Side chains at the interface between a nanobody and a bacterial prolyl isomerase

A lone tryptophan stood out in the site considered here, on a surface made of several loops and a short stretch of helix. That surface belonged to the target, a peptidyl-prolyl cis-trans isomerase from Gammaproteobacteria, and the binder was a nanobody of 113 residues. Nothing in what follows was measured, and every structure and outcome was computed.

The target had this sequence: MPNYLKILLYFCFLVNTFHLNAKEEVKLRGESIQPDDLFPRIQLDTTAGNIIVELDRLRAPITSNNFLYYVVNGSYDGTIFHRVVKDFVVQGGGYNELFTERKSEGTIFNESGNGLKNEMFTIAMARENDPHSSMRQFYFNMSDNDNLDPGRSWGYTVFGNVTEGEDILELIANTKVHRHEELDWDDVPVRPIFLKKATLLKPEL

The nanobody began with this one: DVQLVESGGGLVQPGGSLRLSCAASESISGVYYLAWYRQGPGEQRELVAVITRNGDSAYADSVKGRFTISRDNAKNMVYLLMSNLRPEDTAVYYCNRVGYLPWGQGTQVTVSS

Computed backbone of the complex, before any changes:
Amino acid sequence: MPNYLKILLYFCFLVNTFHLNAKEEVKLRGESIQPDDLFPRIQLDTTAGNIIVELDRLRAPITSNNFLYYVVNGSYDGTIFHRVVKDFVVQGGGYNELFTERKSEGTIFNESGNGLKNEMFTIAMARENDPHSSMRQFYFNMSDNDNLDPGRSWGYTVFGNVTEGEDILELIANTKVHRHEELDWDDVPVRPIFLKKATLLKPEL
Amino acid sequence: DVQLVESGGGLVQPGGSLRLSCAASESISGVYYLAWYRQGPGEQRELVAVITRNGDSAYADSVKGRFTISRDNAKNMVYLLMSNLRPEDTAVYYCNRVGYLPWGQGTQVTVSS
Repeated sequence: MPNYLKILLYFCFLVNTFHLNAKEEVKLRGESIQPDDLFPRIQLDTTAGNIIVELDRLRAPITSNNFLYYVVNGSYDGTIFHRVVKDFVVQGGGYNELFTERKSEGTIFNESGNGLKNEMFTIAMARENDPHSSMRQFYFNMSDNDNLDPGRSWGYTVFGNVTEGEDILELIANTKVHRHEELDWDDVPVRPIFLKKATLLKPEL
Repeated sequence: DVQLVESGGGLVQPGGSLRLSCAASESISGVYYLAWYRQGPGEQRELVAVITRNGDSAYADSVKGRFTISRDNAKNMVYLLMSNLRPEDTAVYYCNRVGYLPWGQGTQVTVSS
């Protein structure tokens, strides 16, 4: 019994060294996923119907690769669009229907300086006040949201656009919402709208 | 652990040209995304140009048509050729592997009449 602490200390030292070396060797999350496809397409199978997004991996490589990582690992499957603000955004990717937070793999650098704007039917990353706090949550712009673009302050990173299912997004955006009493959140869909499955499509040709 | 050292900055008049260089301490042939960023006085760091392993590139709208990114994998070098420089291009320019820390010291470009 007393020897487990000594073994743990030695193992923690080796693990710390290994983690330090692993940090130094870590590549971009998702960089190896269809690496020659610079405009990958993702099908989002939702409760309301199917949406296809095309990512701009050249202008937002960190953000696009991070999104691809969650898609390919099935990490978005069974999440909900937990925040819907008509004529503004449809936000999801963070919670299941019980509002349990899905595991994030850490924050990413803010790529909002990439020249892509928060125009209607684009996909962008949600974040907290720290500009480099995006993790896994994303939103669709349901209007031209100039206030989300960078200026003197950091913006919200746009990394793609909707190519099919604009009408499906409009249906989601018009869903009945309420205040979630326990969480004290506004704009929560009364009936959950699921992202049932996100699928990386094969490259064309 | 991979060190990227920027050089080639300086003082230049509007309309002038500079070529920035970025020397890597290790092979870049396997590095998929290499980029130049810049940070102006009181501004946020912004993407200027990115180049893939296969030589595909993209540019910020503010520099498109004036700047050219390139990479020489054999020499472990990344370049930014800047032409028709404007005062708004004044910044510290950084080269990095996309998504990696830390940043280098950068190289100052000052465009002033």

Residues were numbered sequentially along each chain, without an antibody numbering scheme. In the starting model, the binder's CDR1 lay against target E31, P35 and P61, its CDR2 met D36, L38 and L58, and its CDR3 reached V26, P61 and I62. Its framework also touched the target, including that tryptophan, W154. A script chose the changes, making each variant from the best design so far, which I call the baseline.

The first change was N54Y in CDR2, where the asparagine formed a hydrogen bond with target D36. When introduced into this binder, N54Y impaired predicted binding, and the baseline stayed as it was. The variant could not be placed reliably on the target, so its contacts were unknown. A long aromatic side chain probably could not reproduce the bond that a short amide made to the carboxylate.

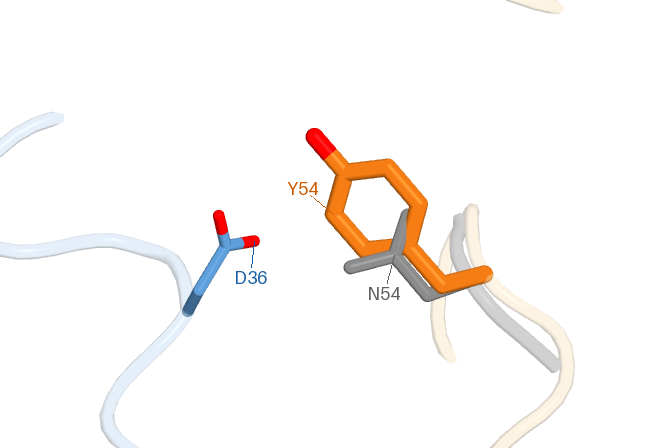
N54Y is laid onto the earlier design's pose beside target D36, with the old side chain gray, the new one orange and the target blue. Throughout, dashed lines are the polar contacts of just the one model drawn; some don't hold up in repeat predictions, and the text doesn't count them.

The next variant combined Y32H, D56W and G99M. In CDR1, Y32 rested on target E31 and P35 and formed hydrogen bonds with both, as well as with D36. In CDR2, D56 lay against target L38, while G99 in CDR3 grazed target L28 and I62. Set against the baseline, the variant's computed binding was inferior, and it was dropped. No dependable model of the complex emerged. Lost tyrosine contacts or added bulk might have been responsible, but no single change could be blamed.

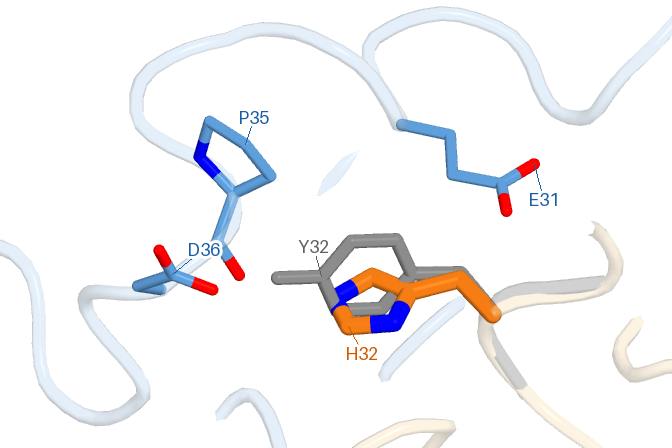
Y32H is overlaid on the earlier design's pose, with target E31, P35 and D36.

Then came Y32V, Y33F and S57A. Binder Y32 had the contacts just described, its neighbor Y33 leaned on target E31 and P61 and hydrogen-bonded to R57, and S57 in CDR2 brushed target L58. With these changes in place, the nanobody plausibly bound better, according to the prediction, and this became the baseline.

V32 still lay against target E31 and P35, without the tyrosine's hydrogen bonds, and F33 nestled among target E31, L38, R57 and P61. Elsewhere, binder R53 gained a salt bridge to target D36, and binder L47 left target R59. The smaller valine may have opened a path to D36, and the phenyl ring may have suited its partly nonpolar surroundings, though this variant could not apportion the credit.

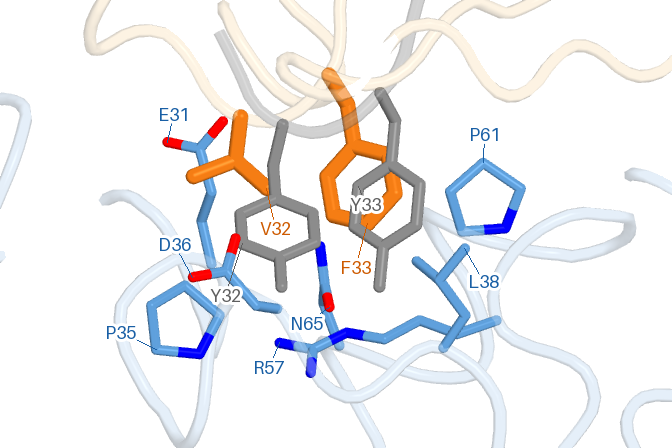
Y33F and Y32V are shown among target E31, P35, D36, L38, R57, P61 and N65.

R53S changed the CDR2 arginine that now paired with target D36. Compared with the baseline, this variant was predicted to be a far weaker binder, and it was set aside. Its position on the target was uncertain. Serine has neither the reach nor the charge of arginine, so losing the salt bridge was the likely cause.

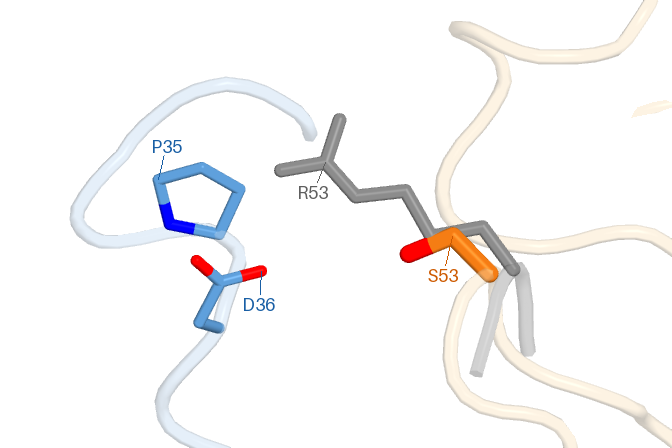
R53S is shown with target P35 and D36.

F33Y returned a hydroxyl to the CDR1 ring that sat among target E31, L38, R57 and P61. It made modelled binding much weaker, so phenylalanine stayed. There was no trustworthy pose to inspect, but the hydroxyl may have been crowded or poorly solvated. Tyrosine had been accommodated in the starting design, which suggested that the preference for phenylalanine depended on the neighboring changes.

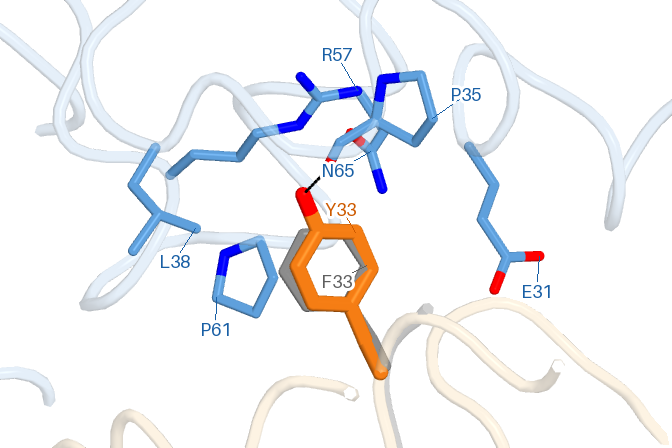
F33Y is shown amid target E31, P35, L38, R57, P61 and N65.

V31I lengthened a CDR1 side chain that only skimmed target E31. The change rendered the binder more potent in predicted binding and was carried forward. I31 made the same marginal contact, while binder L101 settled against target V26 and binder D1 came near the like charge of target E25. The local contacts did not explain the gain, although a small adjustment of the loops was possible.

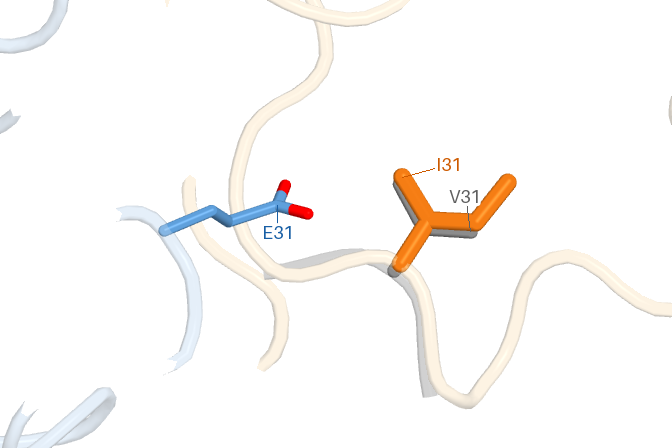
V31I is shown beside target E31.

V50L and P102T came together. V50 in CDR2 by then rested on target P61, and P102 in CDR3 had no lasting contact with the target. Introduced into this binder, the pair severely impaired computed binding and was discarded. L50 still met target P61, but the nanobody shifted. Binder F33 came off P61 and framework Y37 came off target F109, while binder D61 gained a salt bridge to target R59 and binder D1 moved away from target E25. The longer leucine may have pushed the surfaces out of register, or removing the proline may have loosened CDR3.

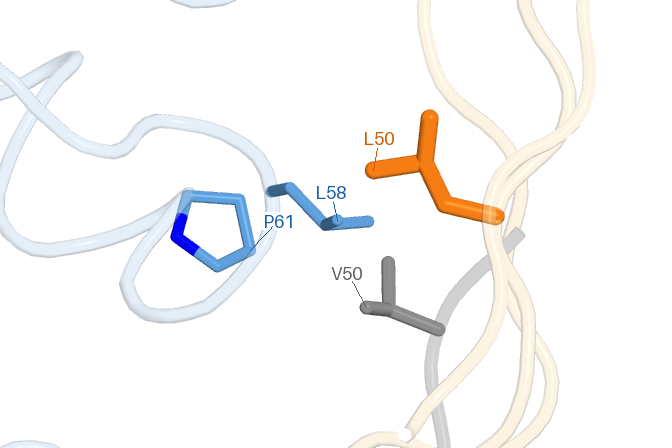
V50L is shown with target L58 and P61.

V98I and L101I both lay in CDR3, where V98 pressed on target P61 and I62 and L101 touched target V26. When this variant was set against the baseline, its predicted binding was superior, and both changes were kept. I98 retained the valine's partners, while I101 lay against target E24 and K27. Binder V32 gained a backbone hydrogen bond to target E31, and binder F33 lost its packing on that residue. An extra carbon at position 98 might have filled the nonpolar patch more fully, but the two changes were not separated here.

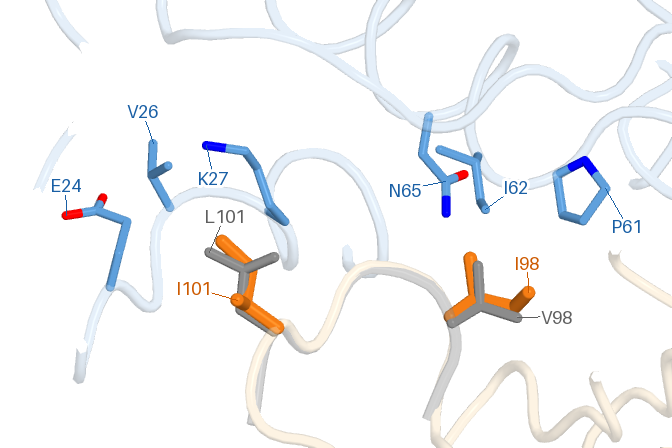
V98I and L101I are shown with target E24, V26, K27, P61, I62 and N65.

The next variant paired R53G with Y100N. Binder R53 lay along target P35 and bridged to D36, and Y100 in CDR3 rested on target L28. With both changes in place, the nanobody was expected to bind far worse, and neither was retained. It found no convincing placement. The earlier serine result made the missing arginine a reasonable suspect, though losing the aromatic ring could have added to the cost.

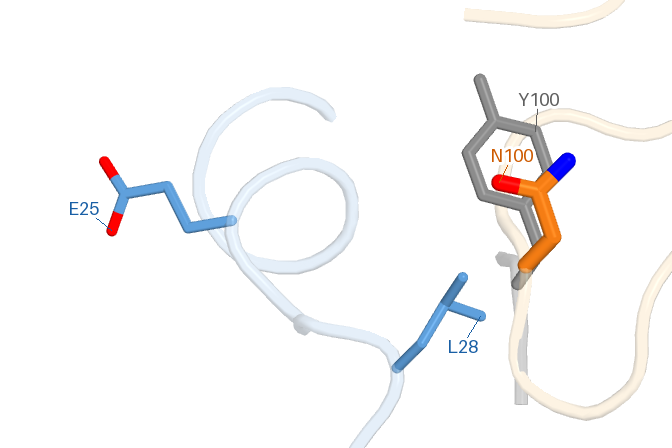
Y100N is shown with target E25 and L28.

V32N put an amide in place of the CDR1 valine, which sat against target E31 and P35 and made a backbone hydrogen bond to E31. Relative to the baseline, the variant was modelled as a much weaker binder, and valine remained. N32 formed a hydrogen bond with the backbone of target P35, but the valine's contacts disappeared, as did a backbone hydrogen bond from binder F33 to target E31. The new polar bond apparently could not repay the loss of close packing and backbone pairing.

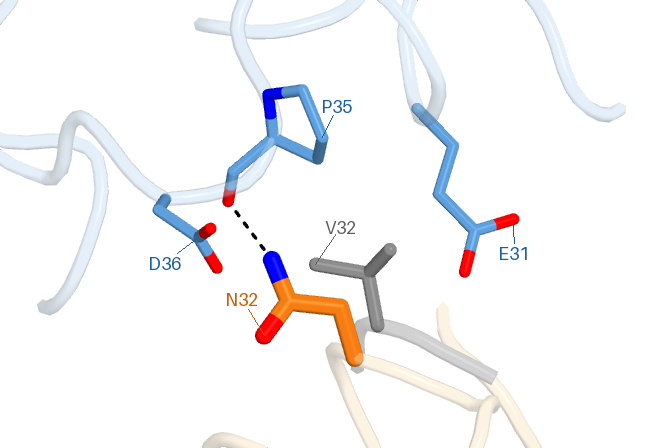
V32N is shown beside target E31, P35 and D36.

S29F replaced a CDR1 serine that had no persistent partner on the target. It made predicted binding about the same, and the baseline was unchanged. F29 found no regular partner either, so the added hydrophobic surface presumably had nothing to cover.

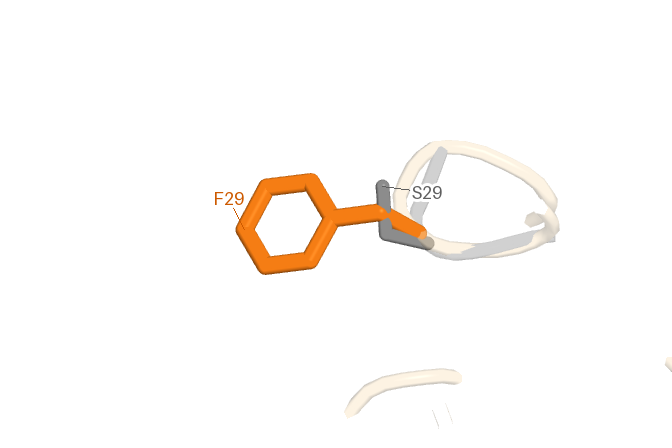
S29F is shown with no target residue near enough to be drawn.

G99S added a small side chain in CDR3, where the glycine lightly touched target K27 and L28. It rendered the nanobody a more potent binder in the calculations and joined the baseline. S99 made glancing contact with target V26, K27, L28 and I62, and binder F33 regained its packing against target E31. Serine has less backbone freedom than glycine, so it may have steadied the loop while occupying a little spare room.

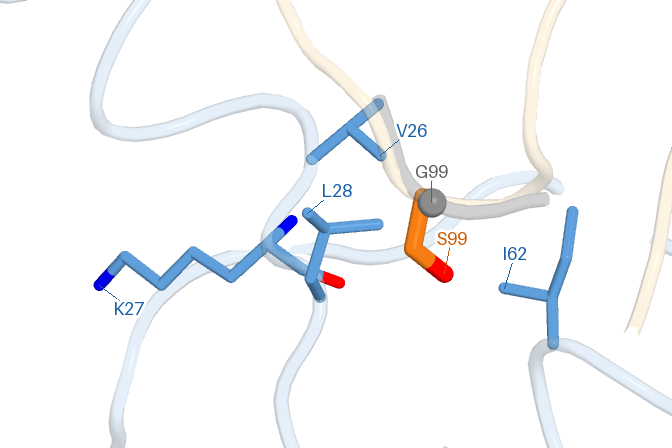
G99S is shown with target V26, K27, L28 and I62.

Another variant carried V50I, A57H and S99F. In CDR2, V50 sat on target P61 and A57 grazed target L58, while S99 had the light contacts just described. Introducing these changes greatly impaired predicted binding, and all were rejected. The complex could not be modelled with confidence. Each replacement was larger than the residue it displaced, so crowding seemed likely, though its source could not be isolated.

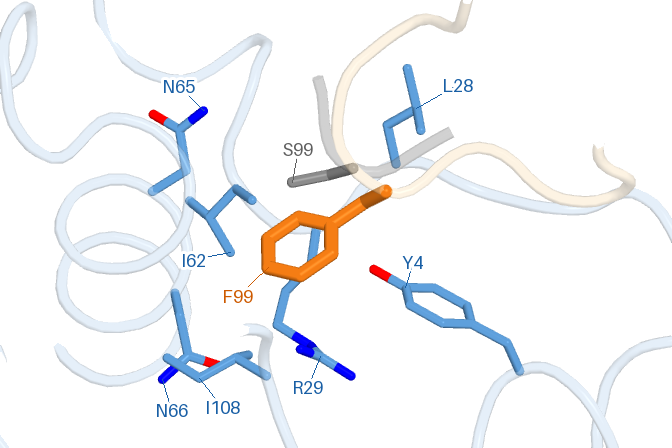
S99F is shown among target Y4, L28, R29, I62, N65, N66 and I108.

Y100D exchanged the CDR3 tyrosine, which by then only brushed target L28, for an acid. Set against the baseline, its computed binding was far inferior, and tyrosine stayed. D100 skimmed target V26 and K27. Farther away, binder Q44 and R45 lost their contacts with target H132, and binder L47 parted from target E111. The tyrosine's slight contact hardly explained so large an effect. Its ring may have supported the loop and the nanobody's orientation, or a negative charge may have been unwelcome near target E24 and E25.

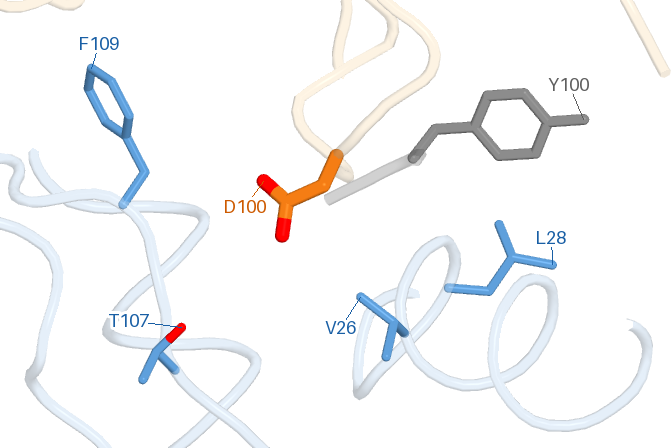
Y100D is shown with target V26, L28, T107 and F109.

S99G and I101L restored two original CDR3 residues. Binder S99 had been grazing target V26, K27, L28 and I62, and I101 was by then only just touching target K27. With this pair in place, the nanobody was predicted to bind far worse, and the baseline stood. G99 kept faint contact with target K27, L28 and I62, and L101 lay against target E25. Binder F33 lost its packing on target E31, and binder R45 lost its backbone hydrogen bond to target H132. Undoing the serine's earlier gain probably explained part of the decline, and its size suggested that isoleucine at 101 mattered too.

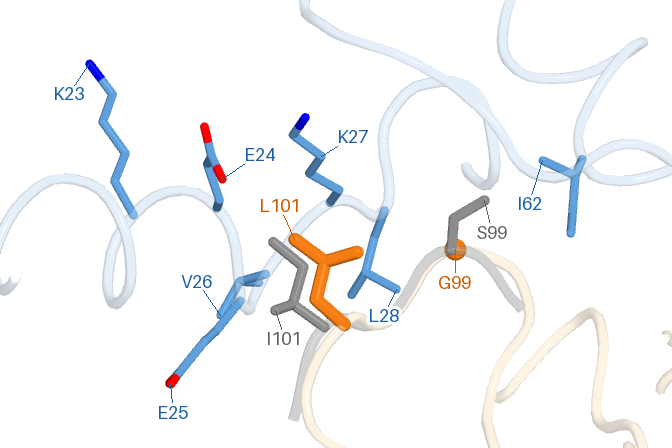
S99G and I101L are shown with target K23 through L28 and I62.

The best design overall was therefore the one reached with G99S. It carried V31I, Y32V, Y33F, S57A, V98I, G99S and L101I. Its interface was modelled with confidence, and its predicted binding was far better than that of the starting nanobody.

Its sequence was: DVQLVESGGGLVQPGGSLRLSCAASESISGIVFLAWYRQGPGEQRELVAVITRNGDAAYADSVKGRFTISRDNAKNMVYLLMSNLRPEDTAVYYCNRISYIPWGQGTQVTVSS

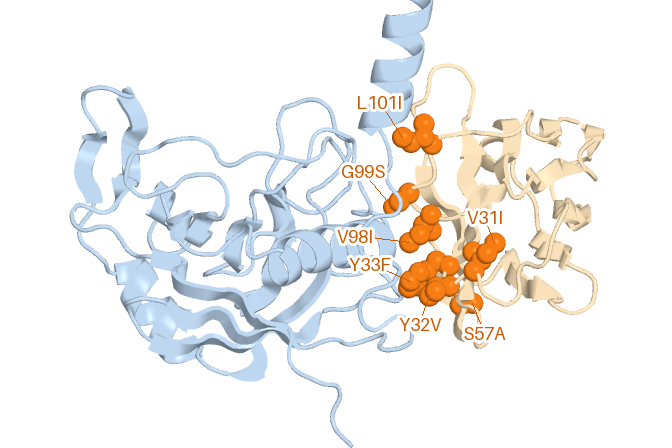
The whole final complex is shown with the target pale blue, the binder pale orange and the side chains that differ from the start as orange spheres.

Taken together, the predictions favored closely fitted nonpolar side chains alongside specific polar pairings. In CDR1, that meant a compact valine at 32 against target E31 and P35, and phenylalanine at 33 among E31, L38, R57 and P61. Binder V50 and I98 covered target P61, with I98 also reaching I62. Target D36 was best served by arginine at binder position 53 and asparagine at 54. Further contacts came from binder positions that were never varied, including R97 paired with target E31, Y37 and R45 on target F109, and E46 on target W154.

The predictions also favored isoleucine at binder position 31, serine at 99, tyrosine at 100 and probably isoleucine at 101, despite their light contacts. They were indifferent to a ring at 29, where the target was out of reach. They disfavored an amide at 32, a hydroxyl on the ring at 33, loss of the positive charge at 53, tyrosine at 54 and an acid at 100. Less certainly, since those changes came only in combinations, they argued against enlarging V50 or putting a bulky side chain at 99.